Engineer: An arginine juts from a helix of our target, an Rrf2 family transcriptional regulator from Gemella, with acidic and hydrophobic neighbours around it. The binder is a nanobody, numbered sequentially along its chain.

Target: MHLTKSTEQAICIMVMLYLQDRHVFLNSKEISQRLNISPTYLKKIMRKLVVNDLVKANTGIGGGYKYKSNKKVTLYDIYVALNDEVEIFALKTDYVSKIFEGALAVDKRYSKYLKKVNTVNKAIKASLEEITIENLVEDILEENSKIRLDWNNWEDEFERVNVFFKG

Starting binder: QVQLVESGGGLVQAGGSLRLSCTASGRTDLLFSMAWFRQAPGKEREFLATVYWSSGSTYYMDSVKGRFTISRDKGKNTVYLQMDSLKPEDTAVYYCTARDWYDPDKEYWGQGTQVTVSS

In silico complex, binder last:
Amino acid sequence: MHLTKSTEQAICIMVMLYLQDRHVFLNSKEISQRLNISPTYLKKIMRKLVVNDLVKANTGIGGGYKYKSNKKVTLYDIYVALNDEVEIFALKTDYVSKIFEGALAVDKRYSKYLKKVNTVNKAIKASLEEITIENLVEDILEENSKIRLDWNNWEDEFERVNVFFKG
Amino acid sequence: QVQLVESGGGLVQAGGSLRLSCTASGRTDLLFSMAWFRQAPGKEREFLATVYWSSGSTYYMDSVKGRFTISRDKGKNTVYLQMDSLKPEDTAVYYCTARDWYDPDKEYWGQGTQVTVSS
């Protein structure tokens, strides 16, 4: 069982935006180059993130994106934004009915079975909701989790970031 | 800490030019980068340009690229914003900012200087 590629890329994009200098829009060219993805493919991902209120797009000259910081963003929020179906683990209901040739008592009891299976989806959702972008960054960067940098100028920023992790 | 003082603002006619200055004092050994922002009445604060203190590298928003030039004089601890071909929409309070080398969450802000461009 794997996250889709676009969901993993969206998580990375949200980490980049979280760390971005909150005053400066992150250029889409910089995102696409760092992830090694096409501008067209990136635009598709970014549209889903904007529509789902996770990212603010700059409508002015220059473009770019910002993290939308008025709520905590969870891995579940990102999953839902990138996927058409919210249930991660789903069973088709008709197969049990087919092997028992539509017996009515089996159909009623199968609904109880589906409730048990749905506890897996509840557990997955609960786990994904516990992981925020903020928490993920805090775990990775520890005491340096408050860093803000401008990905648009990575060559200069890397020198400073390197000081933080060595010292 | 670092203190930032802007100067050079004022009233200018459209098509004119102004040069803003911002002088850093105090722990100027902490300077990583300096930048210019502006805020027009009723609008959000807008990033304009950055200069990196050690390298001298610059970055401009497309809205000001070609009209505005950021530069620095390390000996005077001063950053400049040369603003040419000014338009009424450039009317705003202009802020000088700096980022710290060692404290990742530390930003320094000046008090701002008013630029008014009349039509």

Analyst: That is the target's R160, initially contacted by the binder's F32, D100 and W101. Every structure and effect here comes from computed predictions, not measurements.

Engineer: Does D105E, in the binder's CDR3, improve or worsen binding?

Analyst: It improves predicted binding and becomes the incumbent. D105 rests against the target's K146, and E105 adds a salt bridge to it, plausibly through its longer reach. The binder's R99 also gains a hydrogen bond to the target's R148 backbone.

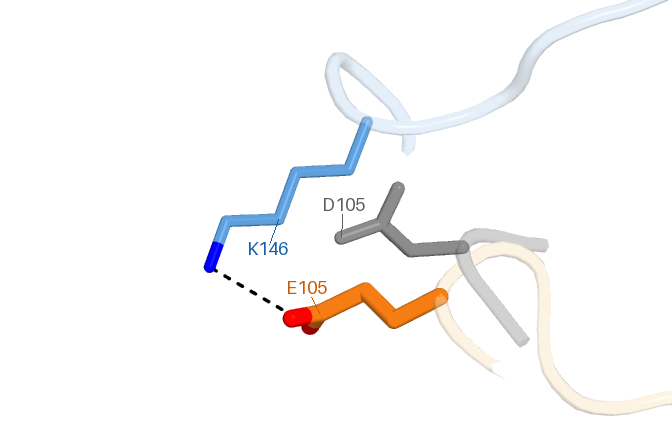
D105E beside K146, with the old side chain gray, the new one orange and target residues blue. Each close-up shows one of several predicted models, with close polar atoms joined by dashes; the text follows the consensus of the predictions, so the two can differ.

Engineer: Does P104A, next door, undermine what the incumbent does well?

Analyst: Yes, the prediction is far worse. P104 lies against the target's K146, I147 and F164, while the alanine variant has no reliable placement. This version of the loop may depend on proline's rigidity or contact surface.

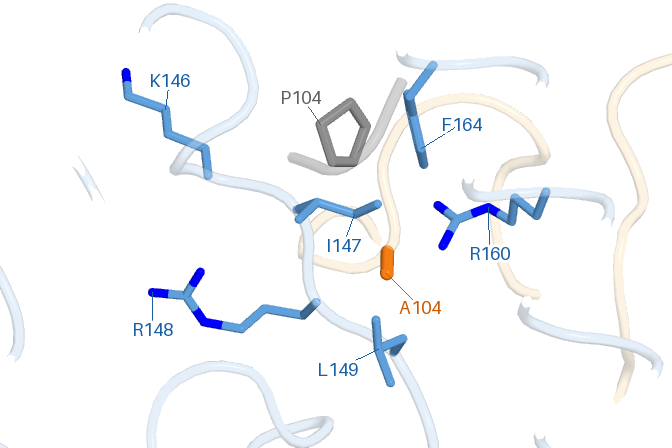
P104A overlaid on the earlier pose, near target K146, I147 and F164.

Engineer: Would you expect Y52L, in CDR2, to destabilise the complex?

Analyst: Yes, probably severely. Y52 hydrogen-bonds to the target's N153 and E157 and leans on D156. Leucine cannot make those side-chain bonds, which may be why no convincing complex emerges.

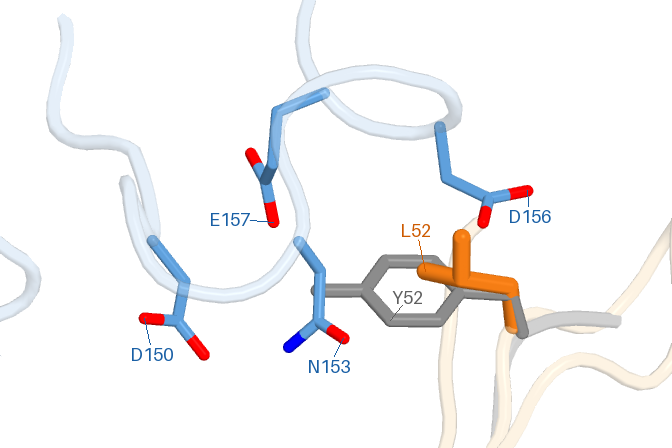
Y52L overlaid on the earlier pose, near target N153, D156 and E157.

Engineer: Back in CDR3, does E105N help or hurt?

Analyst: Neither; it looks neutral in the prediction, so E105 stays. Asparagine loses the salt bridge and only grazes the target's K146. That bridge alone is therefore a doubtful explanation for the first round's gain.

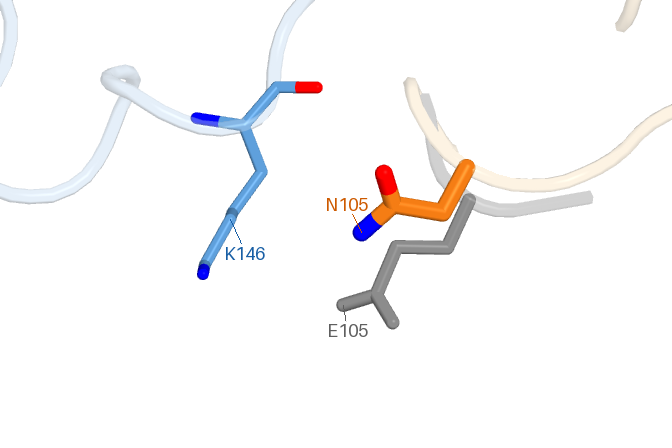
E105N beside target K146.

Engineer: Does R99K, also in CDR3, undercut the incumbent?

Analyst: No, it is predicted to keep pace, though R99 stays. Arginine bonds to the target's R148 backbone and forms a salt bridge with E157, whereas lysine pairs with D21. Both sit near the like-charged R160. A positive side chain apparently has a choice of acidic partners here.

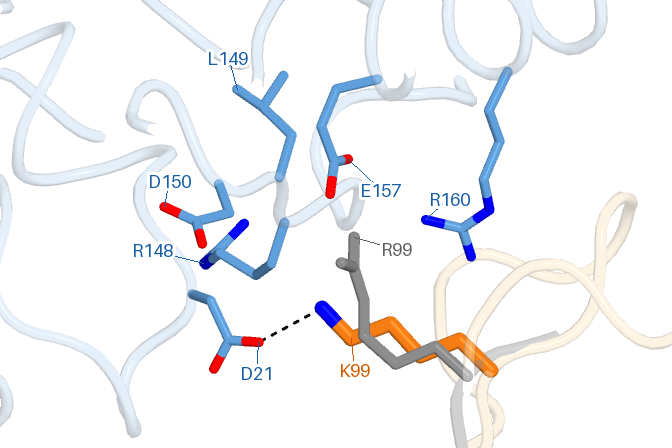
R99K among target D21, R148, E157 and R160.

Engineer: Would Y52V destabilise the complex?

Analyst: Yes, the expected loss is large, and the binder's position becomes uncertain. Like leucine, valine lacks the ring and hydroxyl, suggesting that an aliphatic group suits the polar patch around the target's N153 and E157 poorly.

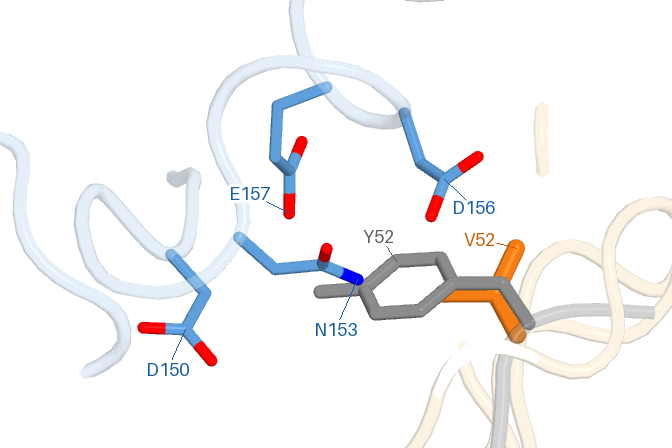
Y52V with target D150, N153, D156 and E157.

Engineer: Is binding better or worse with F32W, in CDR1?

Analyst: Better, as modelled, and this is the new incumbent. F32 touches the target's D156, E157 and R160. W32 keeps R160, reaches D21, R148 and L149, and hydrogen-bonds to E157. Indole offers a broader face and an NH donor, and both may help.

The pose also shifts. The binder's Y52 leaves N153 to bond with D21 and lie against D150. In the framework, F47 moves from the target's V24 to H23, and E44 loses its salt bridge to K56.

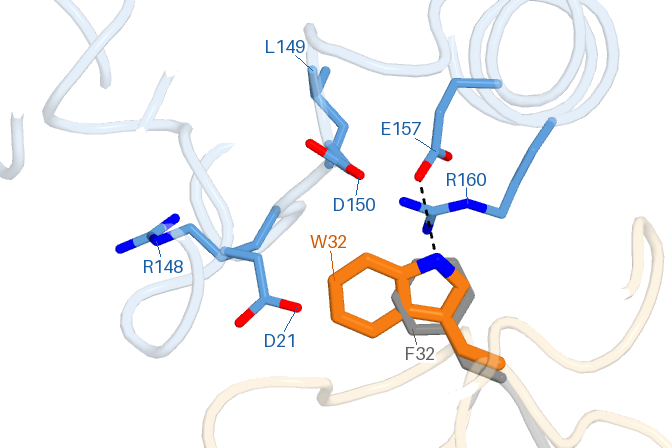
F32W with the old binder overlaid on the new pose, near target D21, R148, L149, E157 and R160.

Engineer: Does R99L undermine that arrangement?

Analyst: Yes, the prediction falls sharply. R99 now forms a salt bridge with the target's D21, while leucine makes no lasting contact. Given the earlier lysine result, the missing charge is a likely cause.

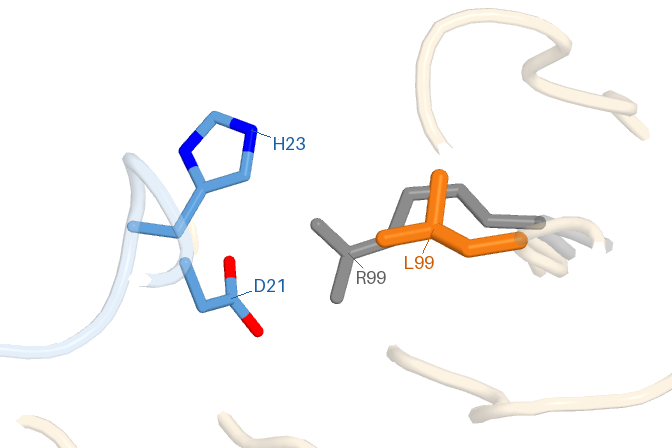
R99L near target D21 and H23.

Engineer: Would you expect W32H to loosen the complex?

Analyst: Yes, it is likely much less stable. Histidine hydrogen-bonds to the target's E157 and R160 but gives up D21, R148 and L149, and the binder's Y52 loses its bond to D21. Hydrogen bonding seemingly cannot replace the large ring's coverage.

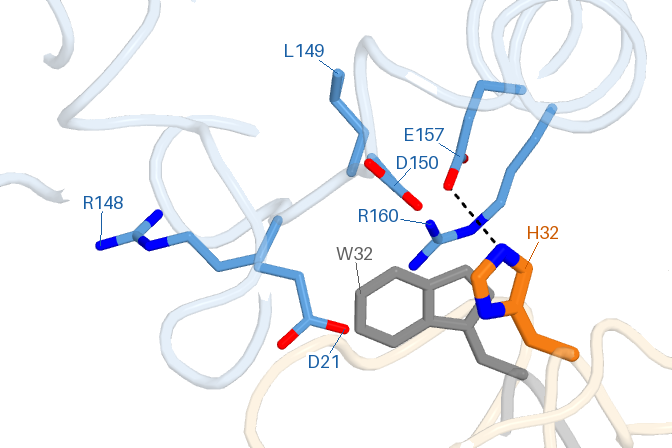
W32H among target D21, R148, L149, E157 and R160.

Engineer: What does R99Q do to binding?

Analyst: It greatly worsens predicted binding, leaving no dependable pose. Glutamine is polar but cannot form a salt bridge with the target's D21, which again points to charge.

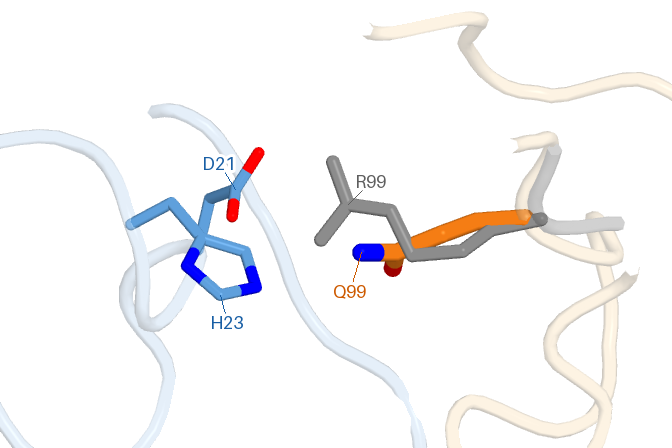
R99Q near target D21 and H23.

Engineer: Does Y59L, in CDR2, compromise the incumbent?

Analyst: Yes, heavily, with the model unable to settle on a complex. Y59 covers the target's V24 and hydrogen-bonds to the F25 backbone. Leucine remains hydrophobic, but presumably lacks the shape and polar tip to serve both roles.

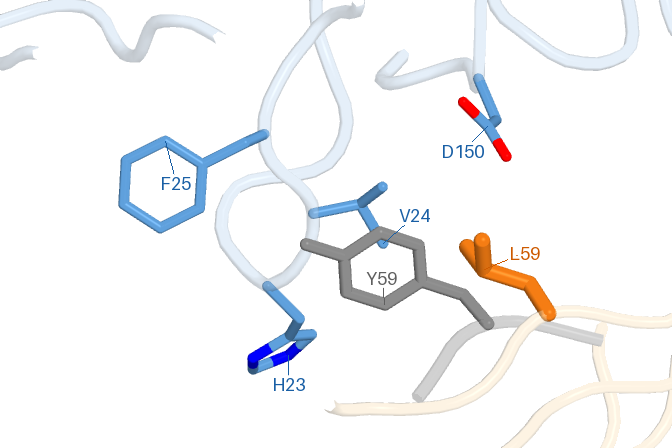
Y59L near target V24 and F25.

Engineer: Would W32F/Y52K/S57K, across CDR1 and CDR2, destabilise the complex?

Analyst: Yes, a large loss is predicted, with no trustworthy pose. The mutations shrink the ring at 32, remove the tyrosine bonded to the target's D21, and put lysine where serine skims N153 and D156. Positive charge near acids is evidently no guarantee, but the blame cannot be divided.

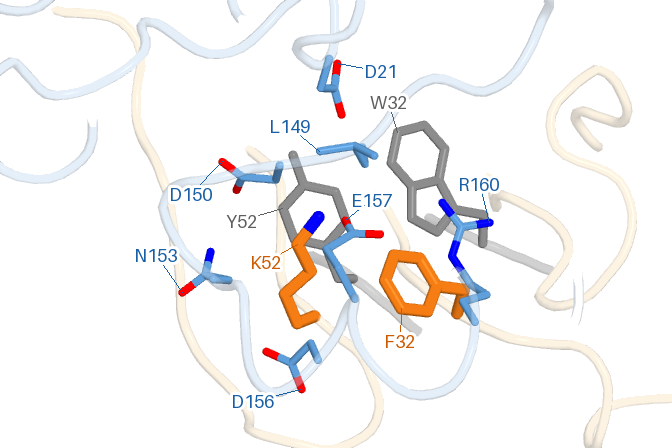
W32F and Y52K near target D21, D150, E157 and R160.

Engineer: Does Y52I/R99N/D103N strengthen or weaken binding?

Analyst: It is predicted to weaken it greatly, and no clear docking emerges. The binder's Y52 and R99 both engage the target's D21, so replacing them together is a plausible cause. D103, in CDR3, only brushes the target's K146, and its part is not isolated.

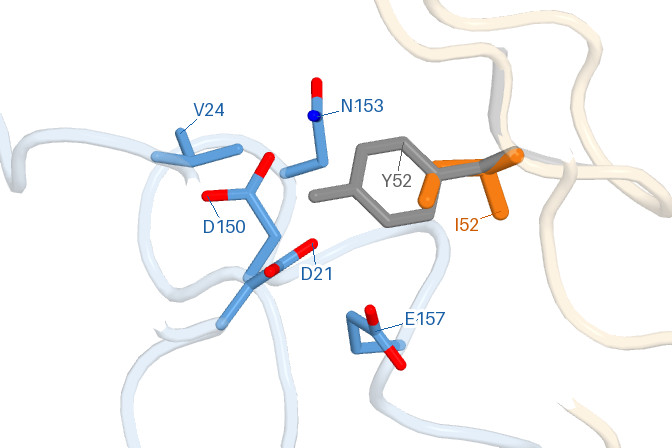
Y52I overlaid on the earlier pose, near target D21 and D150.

Engineer: Does Y52E/R99N/W101T erode the incumbent's strengths?

Analyst: Yes, it fares far worse in prediction, without a credible placement. The same partners of the target's D21 go, and glutamate could repel D21 and D150. Threonine also removes the CDR3 ring lying across the target's R160, V163 and F164. Any of these could contribute.

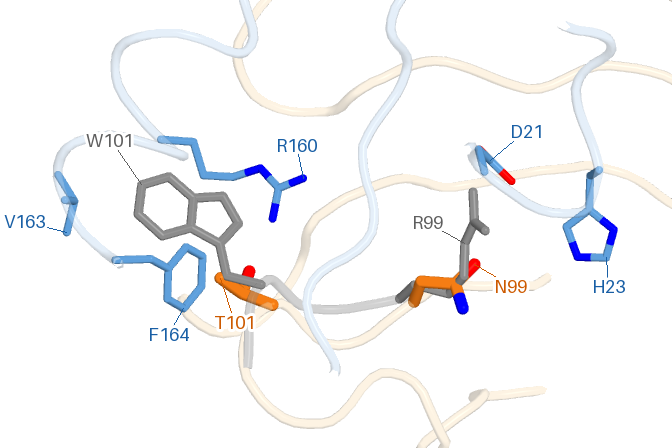
W101T and R99N overlaid on the earlier pose, near target D21, R160, V163 and F164.

Engineer: Would you expect W32Y/W101R/E107D to destabilise the complex?

Analyst: Yes, most likely by a wide margin. Y32 keeps the target's E157 and R160 but loses D21, R148 and L149. R101 touches the like-charged R160 and abandons V163 and F164. In CDR3, E107 has a salt bridge to the target's R22 and a hydrogen bond to H23, while the shorter D107 holds neither. These losses come together, so none can be singled out.

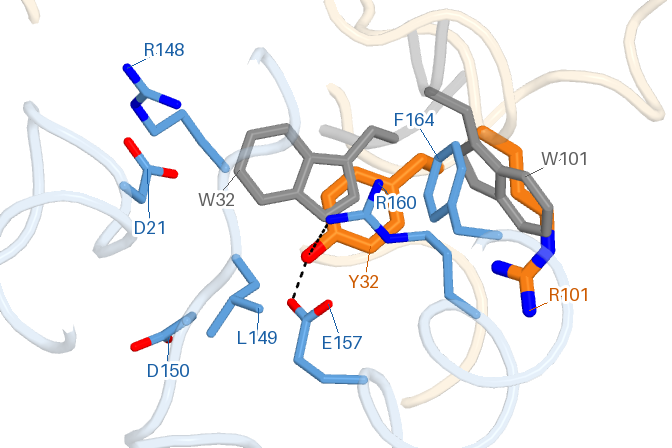
W32Y and W101R among target R148, L149, E157, R160 and F164.

Engineer: Does S55K/D103N/P104A, across CDR2 and CDR3, improve or worsen binding?

Analyst: It improves predicted binding and becomes the incumbent. K55 lies against the target's D156, as serine does, with no salt bridge evident. N103 makes fuller contact with the target's K146. A104 gives up I147, keeps R148, and uses its backbone to hydrogen-bond with R22 and the K146 backbone. The binder's E105 loses its salt bridge to R22 but meets K146.

Replacing proline frees a backbone NH, which may help. Yet P104A alone fares far worse in the earlier pose, so its effect seems to depend on context, and no single mutation earns the credit.

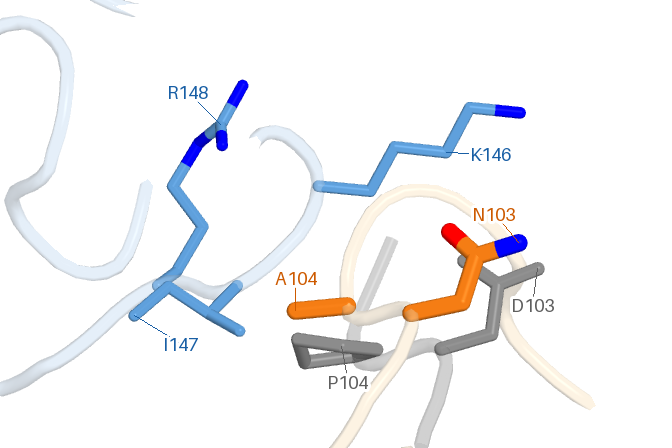
P104A and D103N beside target K146, I147 and R148.

Engineer: Which design is best overall?

Analyst: This one, carrying F32W/S55K/D103N/P104A/D105E. Its modelled interface is confident, and its predicted binding is far better than the starting design's.

Final binder: QVQLVESGGGLVQAGGSLRLSCTASGRTDLLWSMAWFRQAPGKEREFLATVYWSKGSTYYMDSVKGRFTISRDKGKNTVYLQMDSLKPEDTAVYYCTARDWYNAEKEYWGQGTQVTVSS

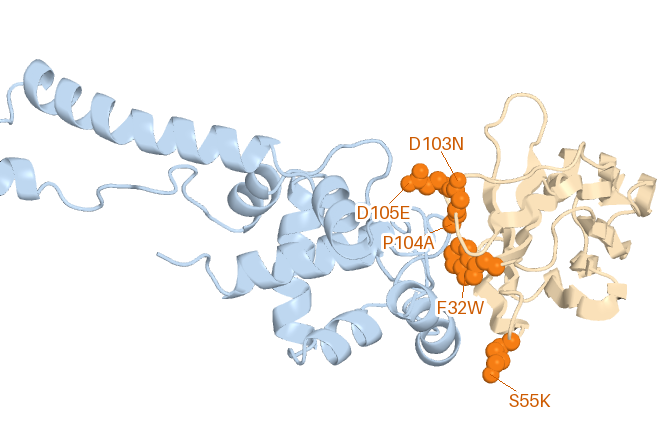
The whole final complex, with the target pale blue, the binder pale orange and the changed side chains as orange spheres.

Engineer: What does this target want from a binder?

Analyst: The predictions favor tryptophan at binder position 32, spanning the target's D21, R148, L149 and R160 while bonding to E157. They favor tyrosine at 52 and a positive side chain at 99, both engaging D21, and tyrosine at 59 over V24.

With less direct evidence, they support W101 across the target's R160, V163 and F164, and E107 reaching R22 and H23. Position 105 accepts glutamate or asparagine in the earlier pose, while K55, N103 and A104 are supported only as a set.

Avoid smaller rings at 32, aliphatic replacements for those tyrosines and neutral side chains at 99, and do not assume that removing the proline at 104 helps by itself.